The target is PDZ domain-containing protein 8 (Pdzd8) from Drosophila melanogaster.

Target sequence: HQESLRRASALVSLNFVMQFLFHEFKNSNRVRKWFYRKLSIELDELISKTTTGKLLDKLTIKELELGDQFPDVKSLSVHNVELDKDEQRIENLDLLLDINYVGNFTTSIDADMVLGKKGSITLRVKQLSGMARLQFTRKPYTHWSISFLGDPELILDIESKYQGRQMQSNITNLISNQIRKAVRRKHTLPNYKLRYKP

Starting antibody Fv, numbered sequentially along each chain: VH: QVQLVQSGAEVKKPGASVKVSCKASGGTFSNYAIHWVRQAPGQGLEWIGYIIPLWGIANYNQKFKNRVTMTRDTSTSTAYMELSRLRSEDTAVYYCARGSYTSSGYEYFDYWGQGTTLTVSS VL: DIQMTQSPSSLSASVGDRVTITCKASQSVSYSGDSYMNWYQQKPGKAPKLLIYAASSLQSGVPSRFSGSGSGTDFTLTISPVQAEDFATYYCQQSYDDPYTFGAGTKLELK

Modelled complex:
Amino acid sequence: HQESLRRASALVSLNFVMQFLFHEFKNSNRVRKWFYRKLSIELDELISKTTTGKLLDKLTIKELELGDQFPDVKSLSVHNVELDKDEQRIENLDLLLDINYVGNFTTSIDADMVLGKKGSITLRVKQLSGMARLQFTRKPYTHWSISFLGDPELILDIESKYQGRQMQSNITNLISNQIRKAVRRKHTLPNYKLRYKP
Amino acid sequence: QVQLVQSGAEVKKPGASVKVSCKASGGTFSNYAIHWVRQAPGQGLEWIGYIIPLWGIANYNQKFKNRVTMTRDTSTSTAYMELSRLRSEDTAVYYCARGSYTSSGYEYFDYWGQGTTLTVSS
Amino acid sequence: DIQMTQSPSSLSASVGDRVTITCKASQSVSYSGDSYMNWYQQKPGKAPKLLIYAASSLQSGVPSRFSGSGSGTDFTLTISPVQAEDFATYYCQQSYDDPYTFGAGTKLELK
């Protein structure tokens, strides 16, 4: 009982600190540029790896809003720690985090499509929840990586336009289905990782 | 009232091709996925793939990827499925079905065509 | 491919009975609070008719004597009470991942 209370207090403190740092730095040019770069990489992969990418010439991020909350950490554990030969430094550190995100990350993407057609999608992340692995390693170079274990819960709001007009609701809902399916395939595989250099 | 009307029965020899049509009426054609499903005699149902008529994009069951082509003609509200290099095991009833979506993006098939019987025999 | 195992393959019942048909997926077909399981009814010479989508949601125009339940890998269609028009073949179908797959069917026959 006493140990449970101490663990709960530590998680509250962690979440407070992370929310504080998020709000202090979410508008910094460096942080926003990092997110822009990561999203651009994912969009390029979408174009090159999907059948729907055949319709797309170019995707342009029009808006990127990091939202109003940092992910809430429901549990945190050290999964693995490895030290170097001299036991002076950490070579690997694996953390498992059970997270819940409801911060409304929002991005607007313009699509230049074949035959001069134009589309746009506004995507808002209403919820992202699941067990994440946060890994520090020095091999082959020093970096952090993050990945999800299993199927994260992902809820998206999507608005879409084609040729400047809002799409009929069924076609927007179809697009939502396609995105959710693609995310399910990519982000529920055990091998998926998003790497972050310090 | 939404209705899907398919082309009539076909008899083909092995190695030939067949093109089945699915004409939609009573609703908007372009904004709904059209799926194709077949049923061999005495067997269950097998999904072939779908087309999104607005853009003409298709996605195929990998089993049929090199033998199936799905197209549409938005001016006539008609979807087509062509299956080539036919074999006797392609003998089946071929259905088209309309994909509708809930607001959360859950897909369900709300209307089905009457089916097109294909017989492949030497 | 996700394999769908339906049981029983056939079932005899009288009007007024409660019947239960099960469907087991070879892997979970649930994600983000949705269960990607549909149930269809098919009468001889007719196209399938959707009864239940998302495991438990009743399609418009389908009588409330049909109900669905389950999540993950195990799903159930229940008909109570069985009516004369319910003698048909029933199929489960997953829409979780491509290719969509169907169970082998359960034939409900008059006893």
């Amino acid at each position: 009982h006493q140990e449970s209370l101490r663990r709960a207090s530590a998680l509250v403190s962690l979440n407070f600190v992370m929310q504080f740092l998020f709000h202090e730095f979410k508008n910094s040019n460096r942080v926003r540029k990092w997110f822009y770069r990561k999203l651009s990489i994912e969009l390029d992969e979408l174009i090159s790896k999907t059948t729907t990418g055949k319709l797309l010439d170019k995707l342009t991020i029009k808006e990127l809003e990091l939202g109003d909350q940092f992910p809430d950490v429901k549990s945190l554990s050290v999964h693995n720690v490895e030290l170097d030969k001299d036991e002076q430094r950490i070579e690997n550190l694996d953390l498992l985090l059970d997270i819940n995100y409801v911060g409304n990350f929002t991005t607007s993407i313009d699509a230049d499509m074949v035959l001069g057609k134009k589309g746009s999608i506004t995507l808002r992340v209403k919820q992202l929840s699941g067990m994440a692995r946060l890994q520090f390693t020095r091999k082959p170079y020093t970096h952090w990586s993050i990945s999800f274990l299993g199927d994260p819960e992902l809820i998206l709001d999507i608005e879409s336009k084609y040729q400047g007009r809002q799409m009929q609701s069924n076609i927007t809902n179809l697009i939502s289905n396609q995105i959710r399916k693609a995310v399910r395939r990519k982000h529920t595989l055990p091998n998926y990782k998003l790497r972050y250099k310090p | 009232q939404v209705q899907l009307v398919q082309s009539g029965a076909e008899v083909k020899k092995p190695g030939a091709s067949v093109k089945v049509s699915c004409k939609a009426s009573g609703g908007t054609f372009s904004n709904y996925a059209i799926h194709w499903v077949r049923q061999a005699p005495g067997q269950g149902l097998e999904w072939i793939g779908y087309i999104i008529p607005l853009w003409g994009i298709a996605n195929y069951n990998q089993k049929f990827k090199n033998r199936v082509t799905m197209t549409r003609d938005t001016s006539t509200s008609t979807a087509y499925m062509e299956l080539s290099r036919l074999r006797s095991e392609d003998t089946a009833v071929y259905y088209c079905a309309r994909g509708s979506y809930t607001s959360s993006g859950y897909e369900y098939f709300d209307y089905w065509g009457q089916g097109t019987t294909l017989t492949v025999s030497s | 491919d996700i394999q769908m195992t339906q049981s029983p393959s056939s079932l005899s019942a009288s009007v007024g009975d409660r019947v239960t048909i099960t469907c087991k997926a070879s892997q979970s077909v649930s994600y983000s609070g949705d269960s990607y399981m549909n149930w269809y009814q098919q009468k001889p010479g007719k196209a399938p008719k959707l009864l239940i989508y998302a495991a438990s949601s009743l399609q418009s125009g389908v009588p409330s004597r049909f109900s669905g339940s389950g999540s993950g890998t195990d799903f159930t269609l229940t008909i109570s009470p069985v009516q004369a028009e319910d003698f048909a073949t029933y199929y489960c179908q997953q829409s979780y991942d491509d290719p969509y797959t169907f169970g082998a069917g359960t034939k409900l026959e008059l006893k």

All structures and binding changes here are computed, not measured, and reflect how a structure prediction model rates each variant's interface.

## Round 1: heavy-chain position 50

Heavy-chain Tyr50Arg, in CDR-H2, scores far below the starting design. The tyrosine hydrogen-bonds to Gln178 on a target helix. With arginine the model cannot place the antibody reliably, so there are no new contacts to interpret. A long cation may be unwelcome near the target's Lys181 and Arg185, but that is an inference.

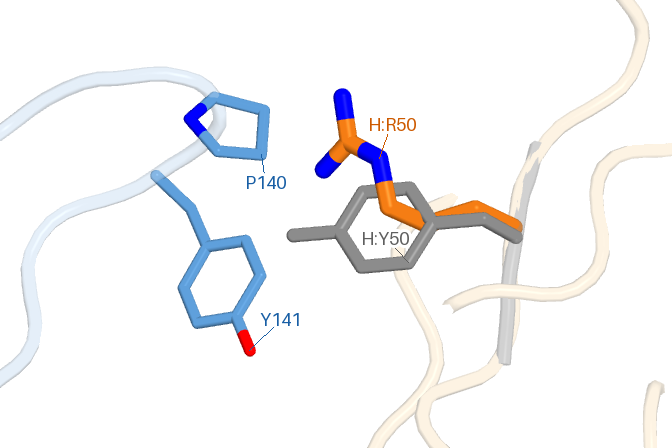
Heavy-chain Tyr50Arg, with the old binder laid onto the new pose, showing the old side chain in gray, the new in orange, and target Pro140 and Tyr141 in blue. Each close-up shows one of several predicted models, with close polar atoms joined by dashes; a bond that most other predictions lack is treated as absent in the text.

## Round 2: CDR-H2, CDR-H3 and CDR-L3

Heavy-chain Trp55Val + heavy-chain Ser100Tyr + light-chain Asp97His scores level with the starting design, which stays the running best. The tryptophan lies against target Leu55, Tyr162, Met167 and Ile171, whereas the small valine reaches only Tyr162. The histidine gives up the aspartate's salt bridge to target Arg185, and the tyrosine, like the serine, only grazes target Asn170. The pose shifts and neighboring CDR-H2 residues find new hydrophobic partners, which may offset the losses.

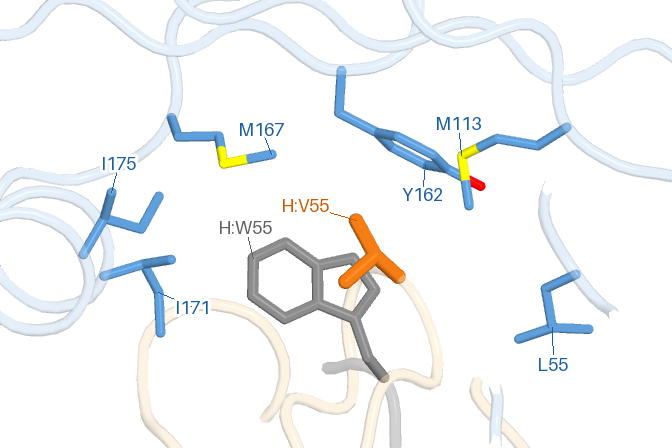
Heavy-chain Trp55Val with target Leu55, Tyr162, Met167 and Ile171.

## Round 3: the CDR-H2 hydrophobic residues

Heavy-chain Leu54Met + Trp55Phe + Ile57Phe is slightly disfavored by the calculation. The methionine trades target Ile171 for Tyr162, Phe55 trades target Leu55 for Met113, and Phe57 adds target Thr51. The patch stays covered, but two hydrogen bonds disappear elsewhere: heavy-chain Gly105 to target Asn177, and light-chain Tyr36 to target Arg180. That may be the cost, though no single replacement can be blamed.

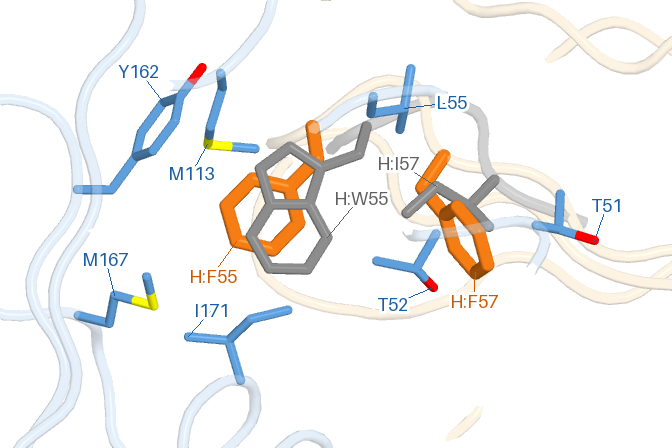
Heavy-chain Trp55Phe + Ile57Phe with target Thr51, Leu55, Met113, Tyr162 and Ile171.

## Round 4: CDR-H2, CDR-L1 and CDR-L2

Heavy-chain Ala58Pro + light-chain Tyr31Phe + light-chain Ser57Asn is predicted to improve binding, and all three enter the running best. The proline only brushes target Thr51, as the alanine does, and light-chain position 57 has no stable contact either way.

The visible change is in CDR-L1. Tyr31 rests on target Asp151, Pro152 and Arg184. Phe31 keeps the last two, hydrogen-bonds to Asp151 through its backbone, and adds target Leu154, Arg180 and Thr188. Without the hydroxyl, the ring probably fits better among nonpolar side chains and arginine stems, although this round cannot separate the replacements.

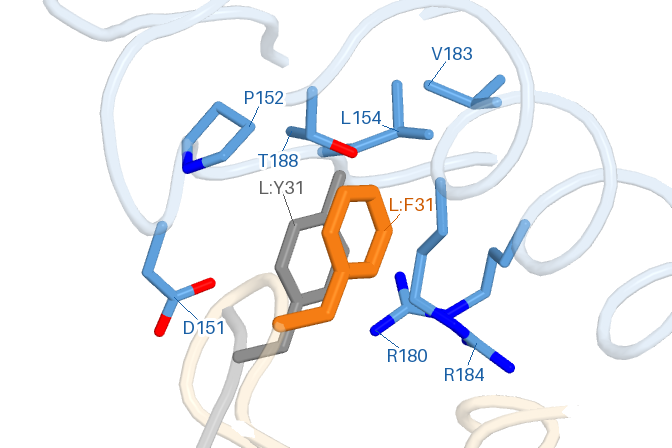
Light-chain Tyr31Phe with target Asp151, Pro152, Leu154, Arg180, Arg184 and Thr188.

## Round 5: CDR-H1 and CDR-L1

Heavy-chain Asn31Thr + light-chain Tyr36Trp gives a large predicted loss. The threonine preserves the backbone hydrogen bond to target Asn170 and adds a hydrogen bond to target Gln168. In the running best, light-chain Tyr36 leans on and hydrogen-bonds to target Arg184; the tryptophan leaves it for target Asn177. Heavy-chain Tyr50 also loses target Gln178, and light-chain Phe31 loses target Leu154. The bulky indole is the likelier cause, but neither replacement is tested alone.

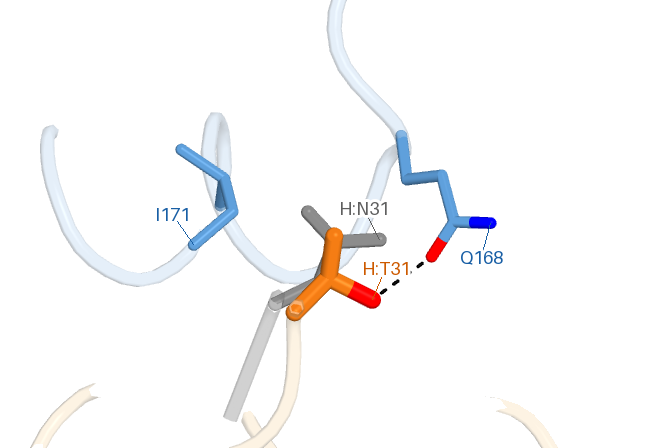
Heavy-chain Asn31Thr with target Gln168 and Ile171.

## Round 6: light-chain position 30

Light-chain Ser30Arg, in CDR-L1, leaves predicted binding about the same and is not kept. The serine hardly reaches Asp151 in a target loop, while the arginine forms a salt bridge with it. However, light-chain Phe31 loses its backbone hydrogen bond to that aspartate, and light-chain Asp34 loses its salt bridge to target Arg180. The changes appear to cancel.

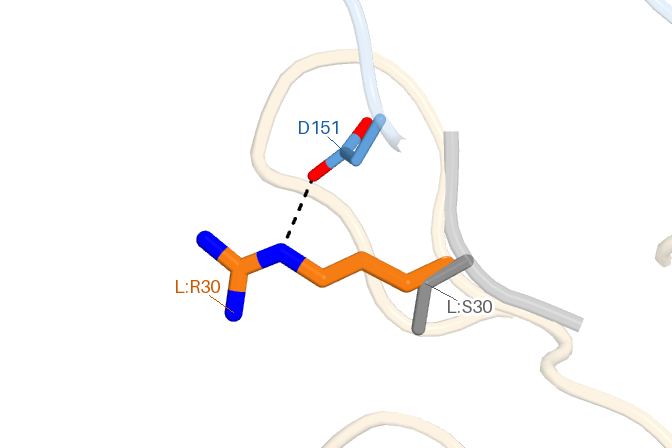
Light-chain Ser30Arg with target Asp151.

## Round 7: light-chain positions 30 and 54

Light-chain Ser30Arg + Ala54Asp scores slightly above the running best and replaces it. The arginine again pairs with target Asp151, this time without the losses elsewhere. The only difference from round 6 is Ala54Asp in CDR-L2, where neither side chain holds a target contact. Its effect is presumably indirect, perhaps through charge balance near a basic target surface.

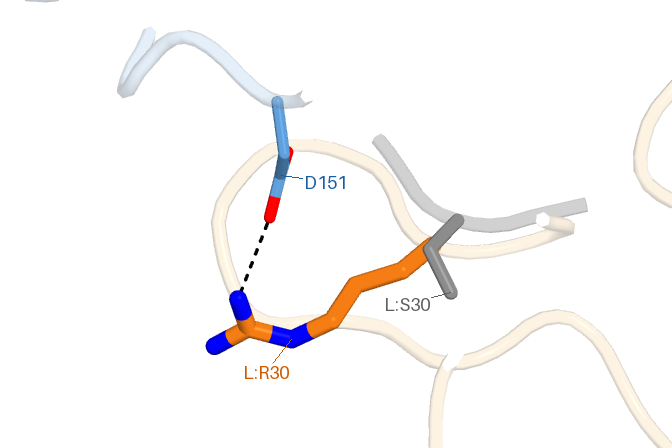
Light-chain Ser30Arg beside target Asp151.

## Round 8: heavy-chain position 104

Heavy-chain Ser104Met, in CDR-H3, is neutral in the calculation and is left behind. The hydrogen bond to target Arg180 comes from the backbone and survives. The methionine adds packing against target Ile155, but heavy-chain Trp55 loses target Tyr162 and light-chain Tyr36 loses its hydrogen bond to target Arg184. A local gain again seems to be paid for elsewhere.

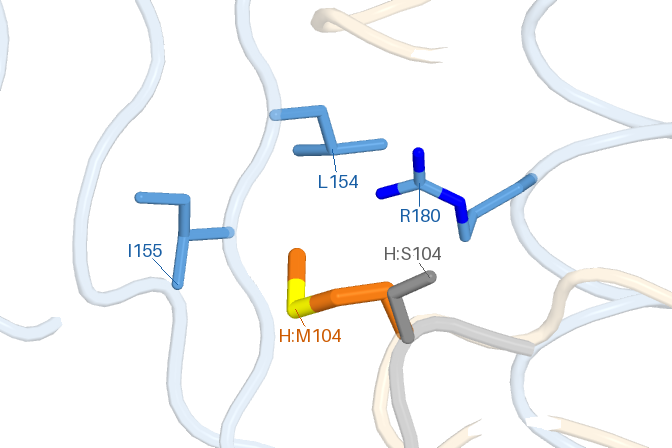
Heavy-chain Ser104Met with target Leu154, Ile155 and Arg180.

## Round 9: heavy-chain positions 31 and 57

Heavy-chain Asn31Ser + Ile57Phe scores about even with the running best, which stands. The serine keeps the hydrogen bonds to target Gln168 and Asn170 but sheds the asparagine's packing. The phenylalanine extends beyond target Thr52 and Leu55 to Leu56 and Met113, while heavy-chain Ser104 loses its bond to target Arg180. Wider hydrophobic coverage brings no net predicted benefit here.

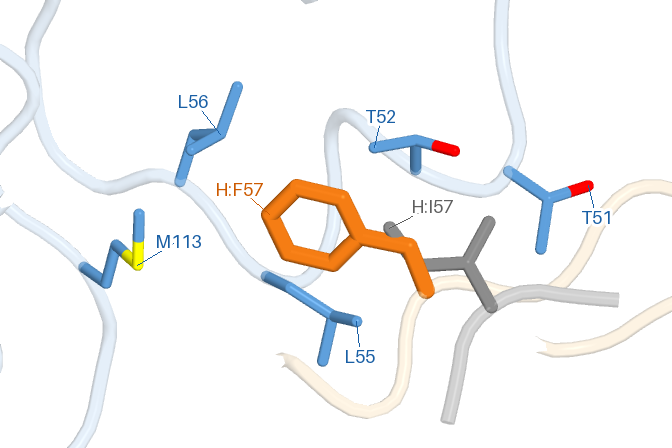
Heavy-chain Ile57Phe with target Thr52, Leu55, Leu56 and Met113.

## Round 10: CDR-H1, CDR-H2 and the framework

Heavy-chain Asn31Ser + Leu54Ile + Ile57Phe + Lys65Glu is neither favored nor disfavored, and none is carried forward. Here the serine and phenylalanine simply reproduce their predecessors' contacts. Ile54 holds target Tyr162 but lets go of Ile171, and the framework glutamate only skims target Thr51. Largely preserved contacts fit the flat result.

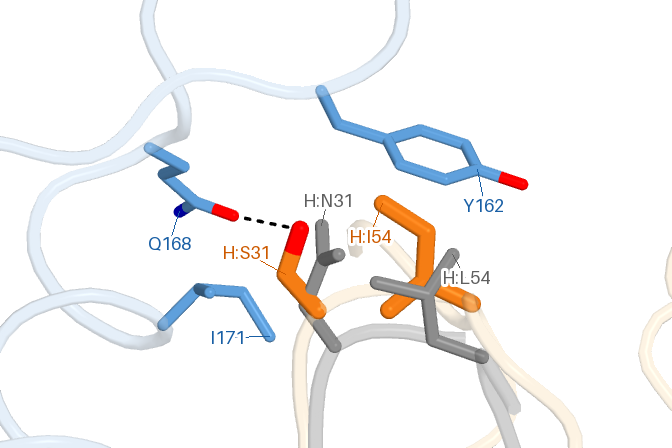
Heavy-chain Asn31Ser + Leu54Ile with target Tyr162, Gln168 and Ile171.

## Round 11: heavy-chain positions 31 and 65

Heavy-chain Asn31Ser + Lys65Glu makes no appreciable predicted difference, so the running best holds. The serine again keeps both hydrogen bonds, and the glutamate stays peripheral. Heavy-chain Thr28 picks up target Gln168, while heavy-chain Leu54 slips off target Ile171. Across these combinations, serine at heavy-chain position 31 looks tolerated, with no sign of an advantage.

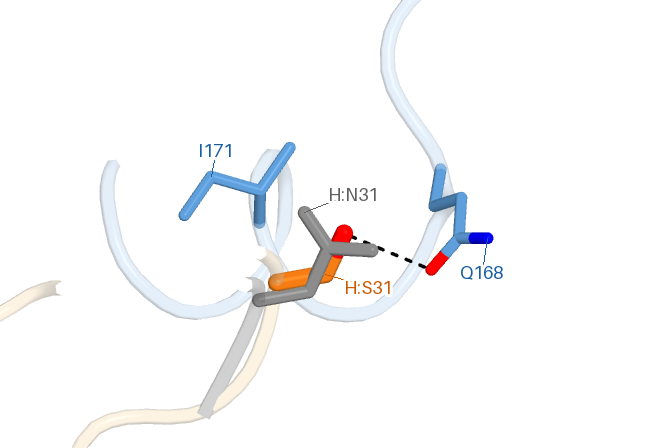
Heavy-chain Asn31Ser with target Gln168 and Ile171.

## Round 12: heavy-chain positions 55, 65 and 99

Heavy-chain Trp55Phe + Lys65Glu + Gly99Ala yields a slight predicted gain and becomes the running best. The phenylalanine retains target Met113, Tyr162, Met167 and Ile171, giving up only Ile175, so a smaller ring seems sufficient for this hydrophobic patch. The glutamate has no lasting contact, and the alanine, like the glycine, scarcely meets target Asn170. The contacts do not explain the gain. Alanine might stiffen the base of CDR-H3, but its effect is not isolated.

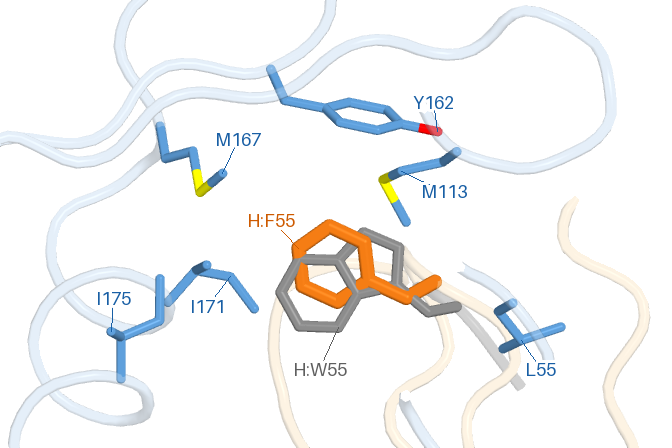
Heavy-chain Trp55Phe with target Met113, Tyr162, Met167, Ile171 and Ile175.

## Round 13: light-chain position 31

Light-chain Phe31Tyr, a return to the starting residue, is predicted to weaken binding, so phenylalanine stays. The tyrosine still touches target Pro152, Leu154 and Arg184 but loses Arg180 and Val183. Nearby, light-chain Tyr36 loses both its packing and its hydrogen bond with target Arg184. This single replacement isolates the hydroxyl, which probably keeps the ring from seating fully, and suggests that Phe31 contributes to the predicted gain in round 4.

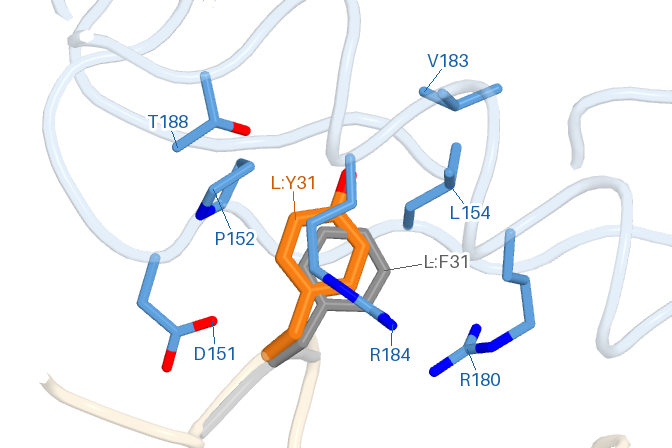
Light-chain Phe31Tyr with target Pro152, Leu154, Arg180, Val183 and Arg184.

## Round 14: CDR-H1, CDR-H3 and CDR-L1

Heavy-chain Asn31Trp + heavy-chain Tyr101Leu + light-chain Gly33Arg is strongly disfavored and is discarded. No trustworthy pose emerges, so only the old contacts offer clues. The asparagine hydrogen-bonds to target Gln168 and Asn170, the tyrosine lies along the target helix at Asn173, Leu174 and Asn177, and the glycine sits at the edge of target Asp151 and Glu153. Crowding at either small residue, or loss of the broad tyrosine ring, could be responsible.

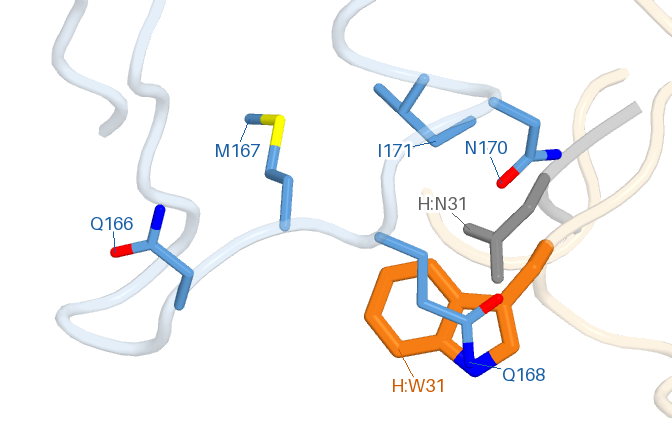
Heavy-chain Asn31Trp with target Met167, Gln168, Asn170 and Ile171.

## The final design and what the target wants

The best design comes from round 12 and scores far above the start, with a confidently predicted interface. It carries heavy-chain Trp55Phe + Ala58Pro + Lys65Glu + Gly99Ala and light-chain Ser30Arg + Tyr31Phe + Ala54Asp + Ser57Asn.

Final sequence: VH: QVQLVQSGAEVKKPGASVKVSCKASGGTFSNYAIHWVRQAPGQGLEWIGYIIPLFGIPNYNQKFENRVTMTRDTSTSTAYMELSRLRSEDTAVYYCARASYTSSGYEYFDYWGQGTTLTVSS VL: DIQMTQSPSSLSASVGDRVTITCKASQSVRFSGDSYMNWYQQKPGKAPKLLIYDASNLQSGVPSRFSGSGSGTDFTLTISPVQAEDFATYYCQQSYDDPYTFGAGTKLELK

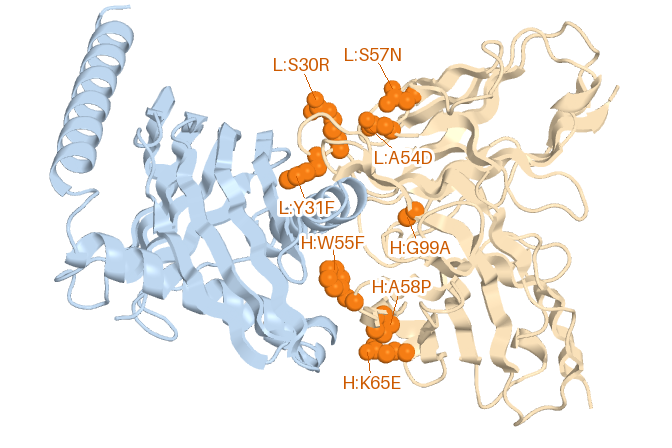
The final complex, with the target in pale blue, the binder in pale orange, and side chains that differ from the start as orange spheres.

On the light chain, the predictions favor phenylalanine over tyrosine at position 31, between target Pro152, Leu154 and the helix bearing Arg180 and Arg184. This is the best-isolated improvement. The favored designs meet that basic helix with light-chain Asp34, Asp97 and Asp98 and hydrogen bonds from light-chain Tyr36 and Tyr100, although Asp97 is dispensable in one combination. Light-chain Arg30 pairs with target Asp151, but brings a predicted gain only alongside light-chain Asp54.

On the heavy chain, the predictions favor hydrophobic residues at positions 54, 55 and 57, facing the patch around target Leu55, Tyr162 and Ile171, with some latitude in size. They also favor keeping heavy-chain Tyr50 and Tyr101 against the helix, and a small polar residue at heavy-chain position 31.

The clearest replacement to avoid is heavy-chain Tyr50Arg. The combinations placing tryptophan at light-chain position 36 or heavy-chain position 31 also fare badly. Added contacts tend to bring no predicted gain when existing hydrogen bonds or salt bridges to target Arg180 and Arg184 are lost without replacement.